# An antibody Fv against a Paenibacillus DUF2007 domain-containing protein

The binder covers a surface made of a helix, a neighboring stretch of β-sheet and nearby loops, where charged side chains mix with hydrophobic ones. This surface belongs to a DUF2007 domain-containing protein from Paenibacillus.

Target sequence: MFKDRDKAIVRFSGEKEALRAVSSLLVDREVDFVFHKDKGGYLRTIDMLERKAWIALHKELAEKHPALEIKLW

Starting Fv: VH: QVQLVQSGGGVVQPRRSLRLSCAASGFTFSELDMHWVRQAPGKGLEWVAVIWYDGSKKYYADSVKGRFTVSRDNSKNTLYLQMNSLRAEDTSVYYCARENNNNDGDYFDMRFLKTWGQGTLVTVSS VL: QPVLTQPPSASGSPGQRVTISCSGSSSNIGSSDVNWYQQLPGTAPKLLIYSNNQRLSGVPDRFSGSKSGTSASLAISGLQSEDEAVYYCAAFDSSSSSEVVFGGGTKLTVL

HC and LC mark the binder's heavy and light chains, and residues with no chain label are the target's. Numbering is sequential along each chain and follows no antibody scheme. All structures and outcomes here come from computation, not from experiment. Each mutant is made from and compared with the parent, the best design so far.

Mutant 1. What happens when HC R98G and HC D106N are made together in CDR-H3?

Prediction: The mutant ranks far worse. In the parent, HC R98 forms a salt bridge with D32, and HC D106 with K37. With both charges removed, the binder cannot be placed reliably. The lost ion pairs are a likely cause, though their shares cannot be separated.

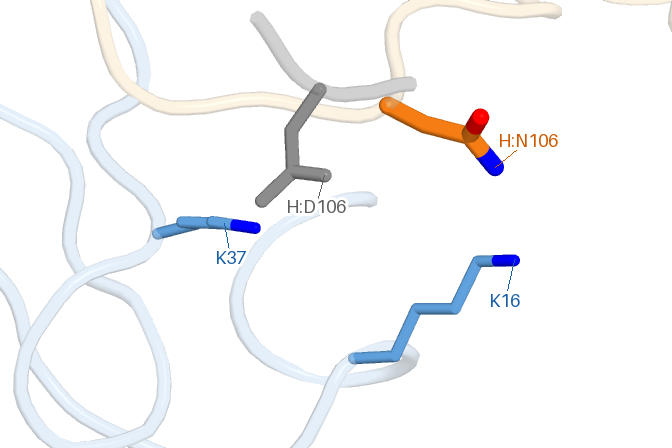
HC D106N overlaid on the parent's pose, with the old side chain gray, the new one orange and target K16 and K37 blue. These views use one predicted model apiece and draw its polar contacts as dashes; only those that persist from model to model count as bonds in the text.

Mutant 2. How does LC D33Y, in CDR-L1, affect the complex?

Prediction: It is expected to destabilize the complex greatly. LC D33 pairs with R20 on the target helix, and the mutant has no dependable binding mode. Tyrosine is bulky and neutral, so it cannot reproduce that salt bridge.

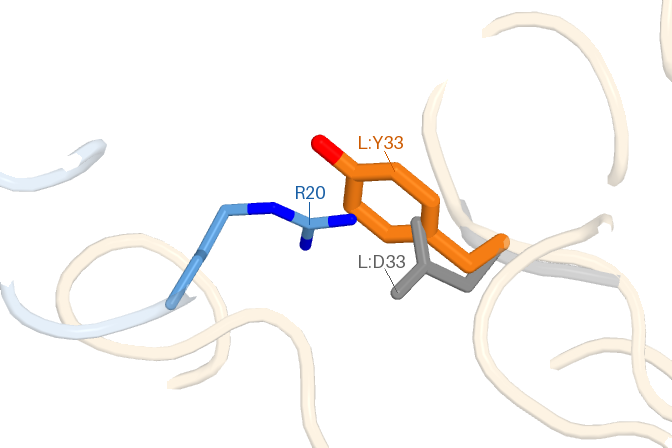
LC D33Y overlaid on the parent's pose, with target R20.

Mutant 3. What does LC S51Y do in CDR-L2?

Prediction: It ranks better and becomes the parent. Serine only grazes R20, whereas tyrosine lies against it and hydrogen-bonds to S23. Elsewhere, HC Y107 gains contact with K16, HC M110 moves from S23 to K16 and F35, HC F108 leaves F35, and HC D109 loses its salt bridge to R20. The ring's reach and hydroxyl plausibly outweigh those losses.

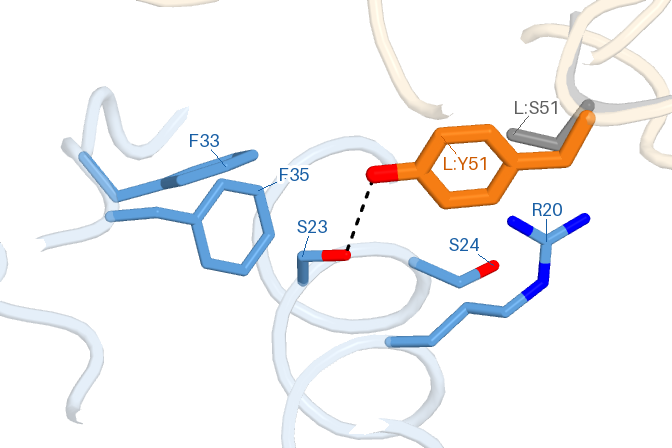
LC S51Y with target R20, S23, S24, F33 and F35.

Mutant 4. Where does LC D33G rank?

Prediction: Far worse than the parent. Glycine has no side chain to offer R20, and the binder's placement becomes uncertain. Since large and tiny replacements both fare badly, the missing negative charge is a likelier explanation than size.

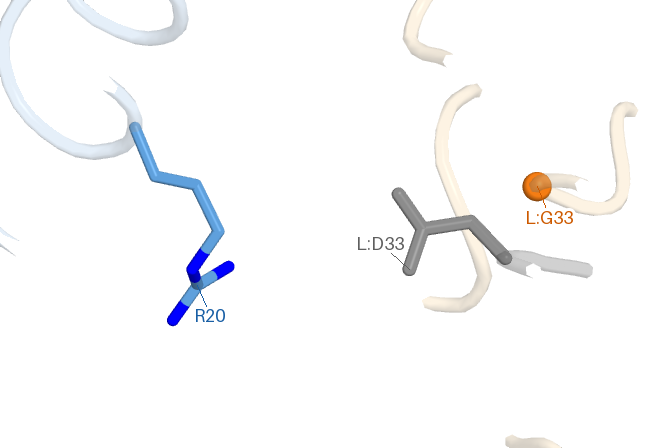
LC D33G with target R20.

Mutant 5. What follows from HC F27M in CDR-H1 plus LC Y50I in the framework?

Prediction: The pair is predicted to destabilize the complex severely. LC I50 rests against S24 and V27 but lacks tyrosine's hydrogen bond to the S24 backbone. HC M27 gives up a faint contact with D32, and other heavy-chain contacts shift, with HC N101 losing its hydrogen bond to the F35 backbone. Either mutation could be responsible.

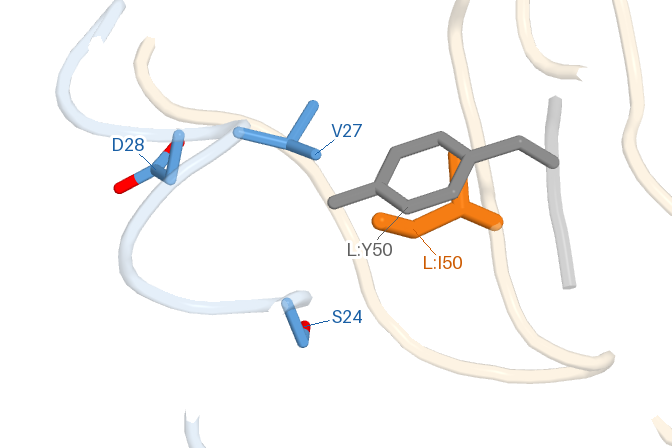
LC Y50I with target S24, V27 and D28.

Mutant 6. How do HC N102A and HC D104W fare in CDR-H3?

Prediction: They rank worse. HC N102 sits against V34 and HC D104 against K37, whereas alanine only brushes V34 and F35, and tryptophan hardly reaches F35. New contacts from HC D106 to K16 and HC Y107 to L19 apparently do not make up for the looser fit.

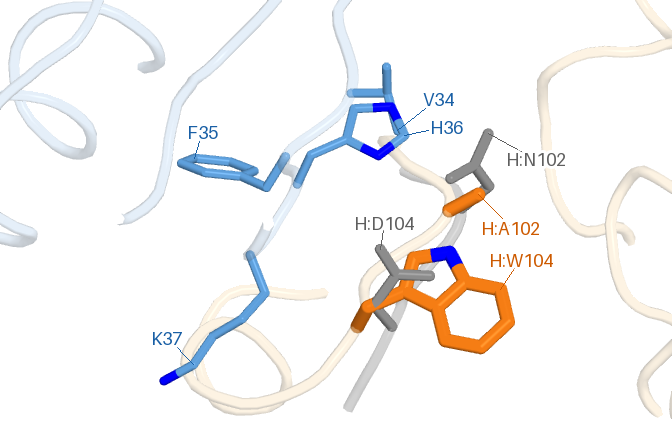
HC N102A and HC D104W with target V34, F35, H36 and K37.

Mutant 7. What is the effect of HC F27Y together with LC S96D in CDR-L3?

Prediction: The mutant ranks better, and both mutations are kept. HC residue 27 still only skims D32, and LC residue 96 has no lasting target contact in either form. HC Y107 gains packing against L19, but contacts at the mutated sites do not explain the improvement.

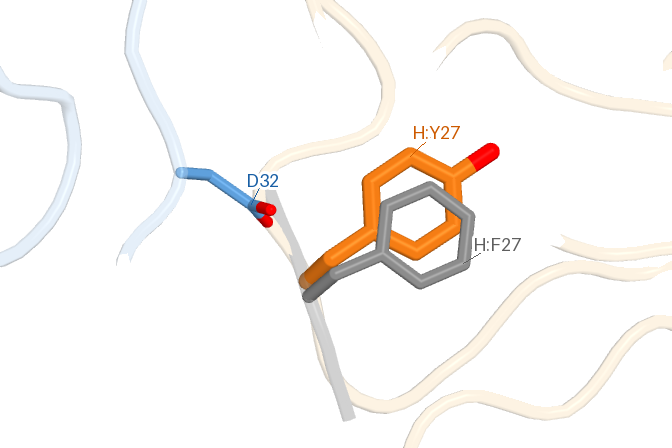
HC F27Y with target D32.

Mutant 8. What comes of HC N101G in CDR-H3 and LC D93G in CDR-L3?

Prediction: Together they are predicted to stabilize the complex, giving a new parent. HC N101 packs against F33 and F35, while glycine makes only glancing contact with F33 and V34. LC residue 93 does not engage the target steadily before or after, and HC Y107 loses contact with K37. These contacts leave the gain unexplained, though glycine might ease backbone strain.

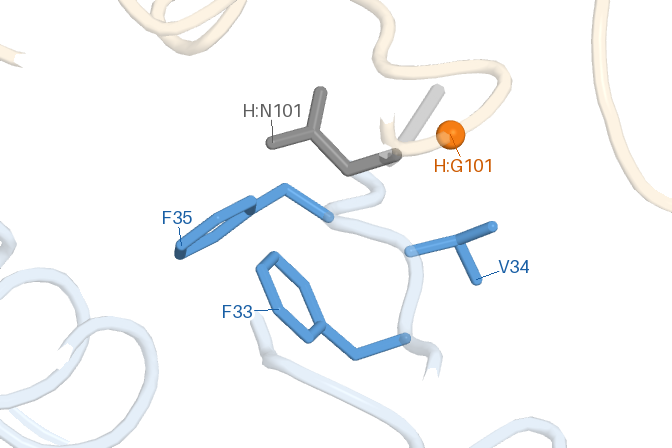
HC N101G with target F33, V34 and F35.

Mutant 9. How does the CDR-H3 pair HC N102I and HC Y107Q compare with the parent?

Prediction: It ranks worse. Isoleucine keeps the V34 contact and adds a backbone-to-backbone hydrogen bond with F35. However, HC Y107 nestles among K16, L19, F35, H36 and G41, and glutamine holds none of them. That loss probably dominates, even though HC F108 picks up K16 and G41.

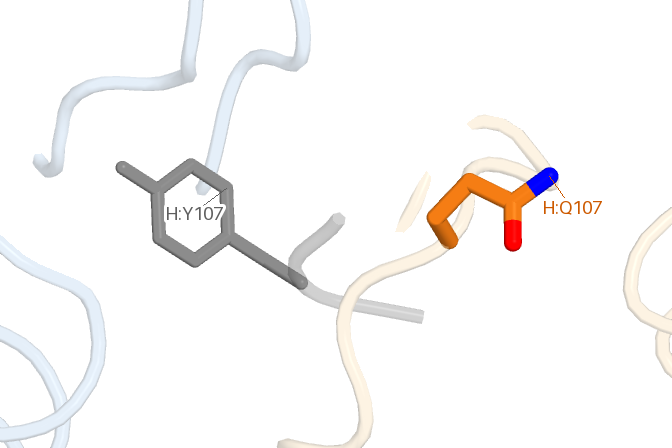
HC Y107Q with the parent overlaid on the mutant's pose and no target residue near enough to draw.

Mutant 10. What if HC L32G, in CDR-H1, is combined with LC Y51G?

Prediction: The combination ranks far worse. It removes the leucine that covers I46 and the tyrosine that engages R20 and S23, and no trustworthy pose emerges. Lost packing at either site, or both, could account for this.

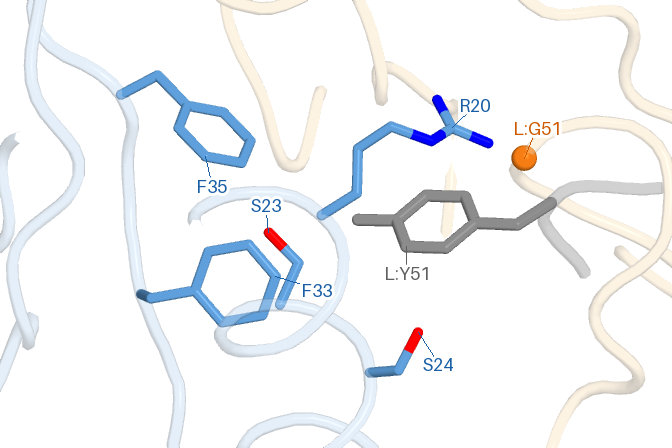
LC Y51G with target R20, S23, S24, F33 and F35.

Mutant 11. How does the complex respond to HC D106L and HC Y107I?

Prediction: They are expected to destabilize it. The hydrogen bond from the HC D106 backbone to K16 disappears, and leucine scarcely meets K37. Isoleucine retains just a trace of tyrosine's contacts, at F35, while HC D104 loses its H36 packing and K37 hydrogen bond. Hydrophobicity alone seems insufficient here.

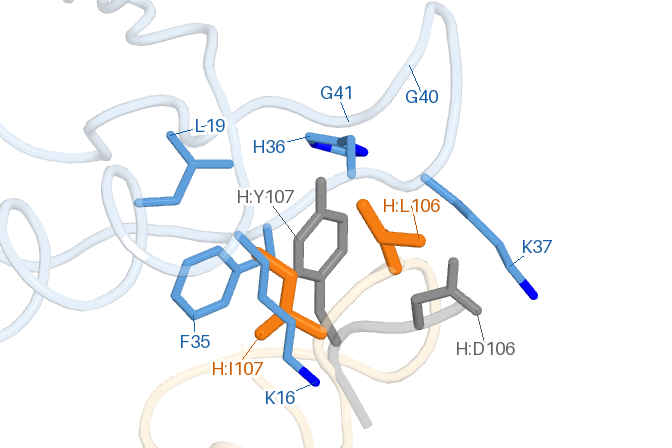
HC D106L and HC Y107I with target K16, L19, F35, H36, K37, G40 and G41.

Mutant 12. What results from restoring two starting residues through HC Y27F and LC Y51S?

Prediction: This mutant ranks far worse. HC residue 27 stays marginal at D32, but LC S51 lacks tyrosine's packing on R20 and its hydrogen bonds to R20 and S23. CDR-H3 also sheds contacts with K16 and K37. The contacts and mutant 3 point toward LC Y51S, although HC Y27F may contribute.

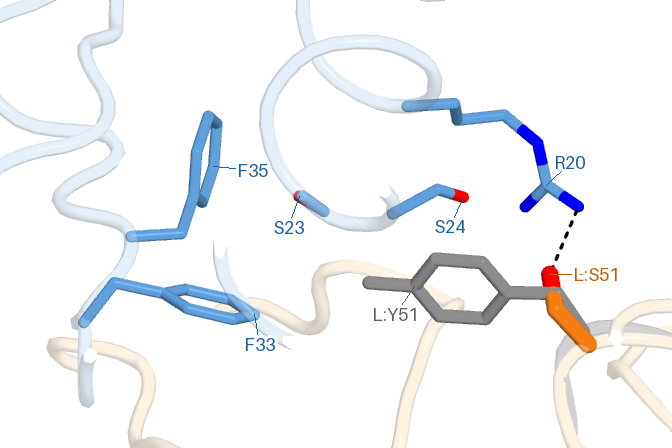
LC Y51S with target R20, S23, S24, F33 and F35.

Mutant 13. What does HC Y107N do by itself?

Prediction: It is predicted to destabilize the complex. Asparagine makes no persistent target contact, and the backbone hydrogen bonds from HC D106 to K16 and LC Y51 to R20 vanish too. This single mutation suggests that the tyrosine both fills the patch around L19 and F35 and steadies other contacts.

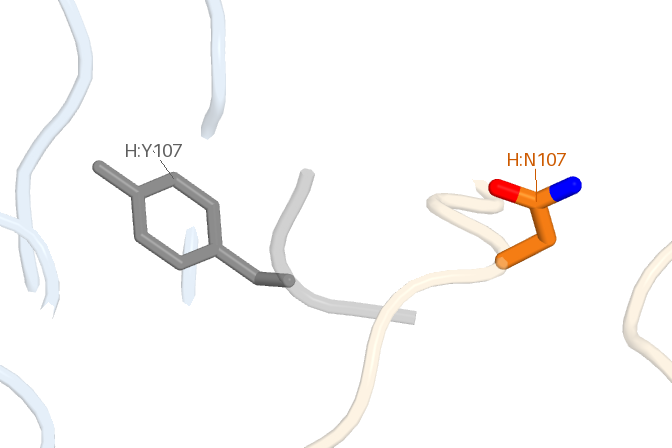
HC Y107N with the parent overlaid on the mutant's pose and no target residue within drawing range.

Mutant 14. How does LC S32N, in CDR-L1, rank?

Prediction: About level with the parent, which is retained. Neither serine nor asparagine touches the target consistently, so this polar swap presumably has little to alter.

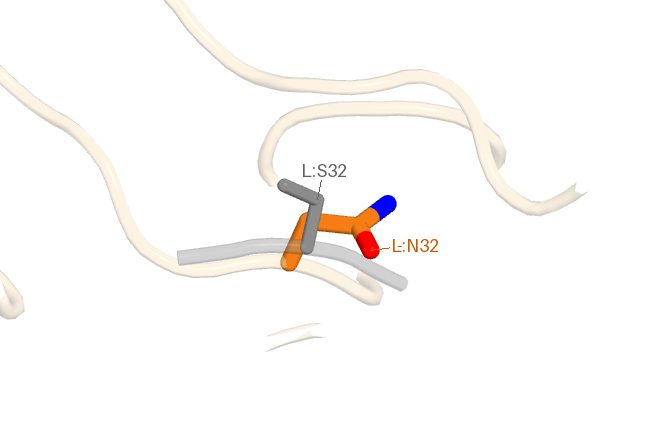
LC S32N, with no target residue close enough to show.

Mutant 15. What is the outcome of HC Y27G with HC F112L in CDR-H3?

Prediction: The pair ranks far worse. Leucine sits more closely against V27 than phenylalanine does, while glycine drops the faint D32 contact. HC T28 and HC L32 gain contacts, but CDR-H3 loses interactions with K16, L19 and K37, and HC D104 approaches the like-charged D38. This wider rearrangement may be the cost, and either mutation could trigger it.

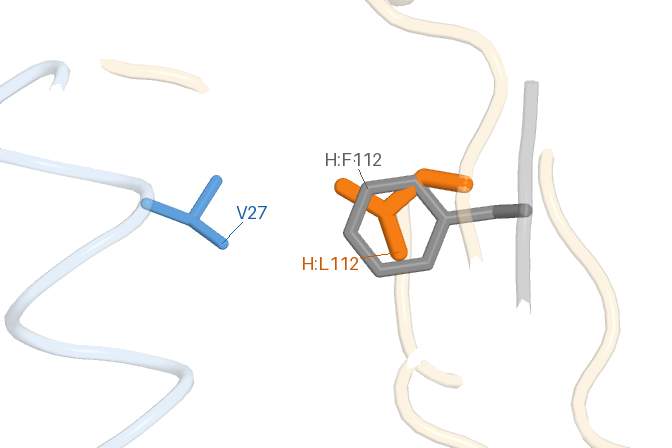
HC F112L with target V27.

Mutant 16. What do the glutamates of HC Y27E and HC Y107E bring?

Prediction: They are computed to destabilize the complex strongly. Neither keeps its tyrosine's contacts, and HC D104 and HC D106 lose hydrogen bonds to K37 and K16, although HC T28 gains contact with D32. The drop exceeds that of the other HC Y107 mutants, perhaps because HC E27 puts negative charge near D32.

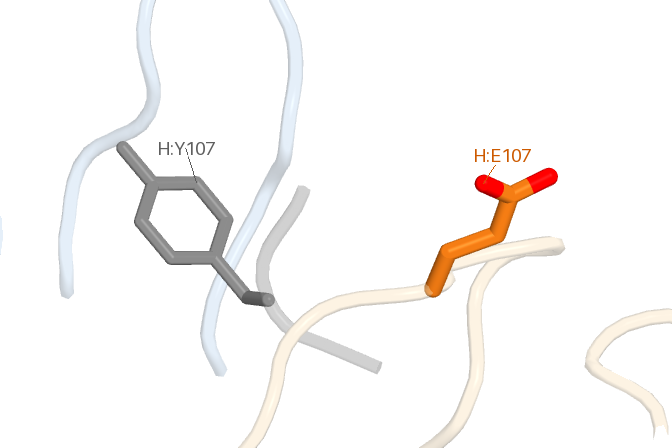
HC Y107E with the parent overlaid on the mutant's pose and no target residue near enough to draw.

Mutant 17. What is expected of LC Q54N in CDR-L2?

Prediction: The ranking is essentially unchanged, and the parent stays. Asparagine hydrogen-bonds to S24, which glutamine only grazes. Such a bond may gain little if it merely replaces bonds to water.

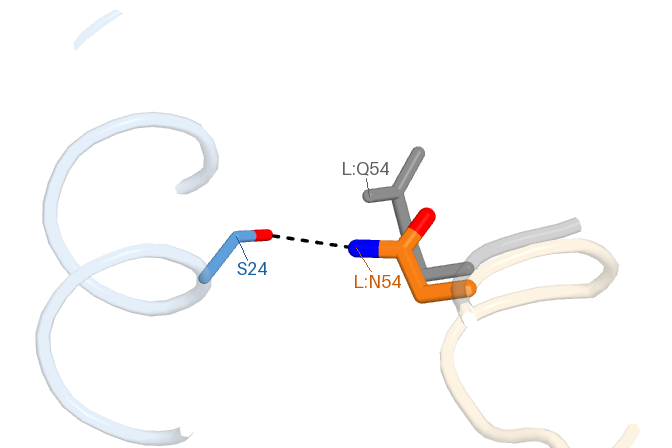
LC Q54N with target S24.

Mutant 18. Where does HC N102Q leave the design?

Prediction: It ranks about the same and is not carried forward. Glutamine lies against V34 as asparagine does, so the site appears to accept either amide.

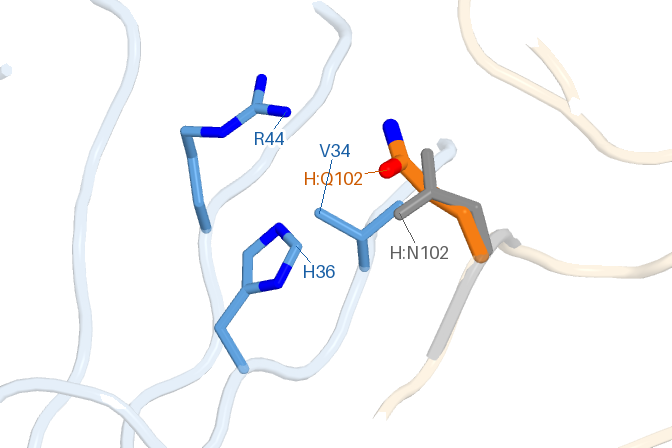
HC N102Q with target V34, H36 and R44.

The best design overall is mutant 8, which carries HC F27Y, HC N101G, LC S51Y, LC D93G and LC S96D. It ranks far better than the starting Fv, and its interface is modelled with confidence.

Final Fv: VH: QVQLVQSGGGVVQPRRSLRLSCAASGYTFSELDMHWVRQAPGKGLEWVAVIWYDGSKKYYADSVKGRFTVSRDNSKNTLYLQMNSLRAEDTSVYYCARENGNNDGDYFDMRFLKTWGQGTLVTVSS VL: QPVLTQPPSASGSPGQRVTISCSGSSSNIGSSDVNWYQQLPGTAPKLLIYYNNQRLSGVPDRFSGSKSGTSASLAISGLQSEDEAVYYCAAFGSSDSSEVVFGGGTKLTVL

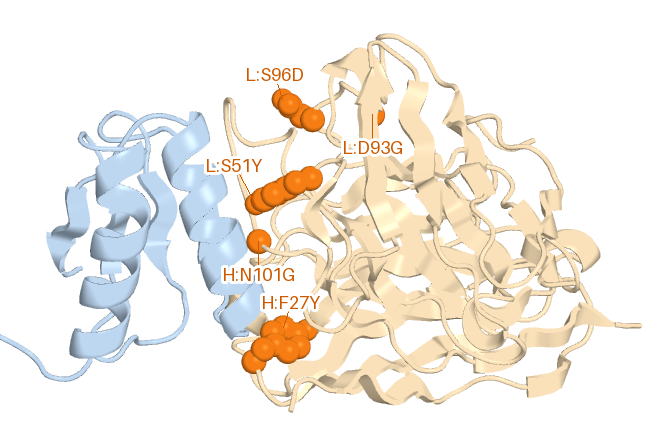
The whole final complex, with the target pale blue, the binder pale orange and side chains that differ from the start as orange spheres.

Against this target, the predictions favor an acidic LC D33 opposite R20, a tyrosine at LC 51 spanning R20 and S23, and a tyrosine at HC 107 covering K16, L19, F35, H36 and G41. Single mutations support each of these choices.

With less direct support, they favor keeping the charge pairs of HC R98 and HC K114 with D32, HC E31 with R44, and HC D109 with K16. The same holds for hydrophobic packing by HC L32 on I46 and LC Y50 on V27, and for the polar stretch from HC N102 to HC D104 along V34 to K37. HC Y27, HC G101, LC G93 and LC D96 are favored only as parts of paired changes.

The predictions argue against neutralizing LC D33, shrinking LC Y51, or replacing HC Y107 with an amide, acidic or aliphatic side chain. They also caution against accepting a new local contact when the price is CDR-H3's wider fit across the helix and sheet.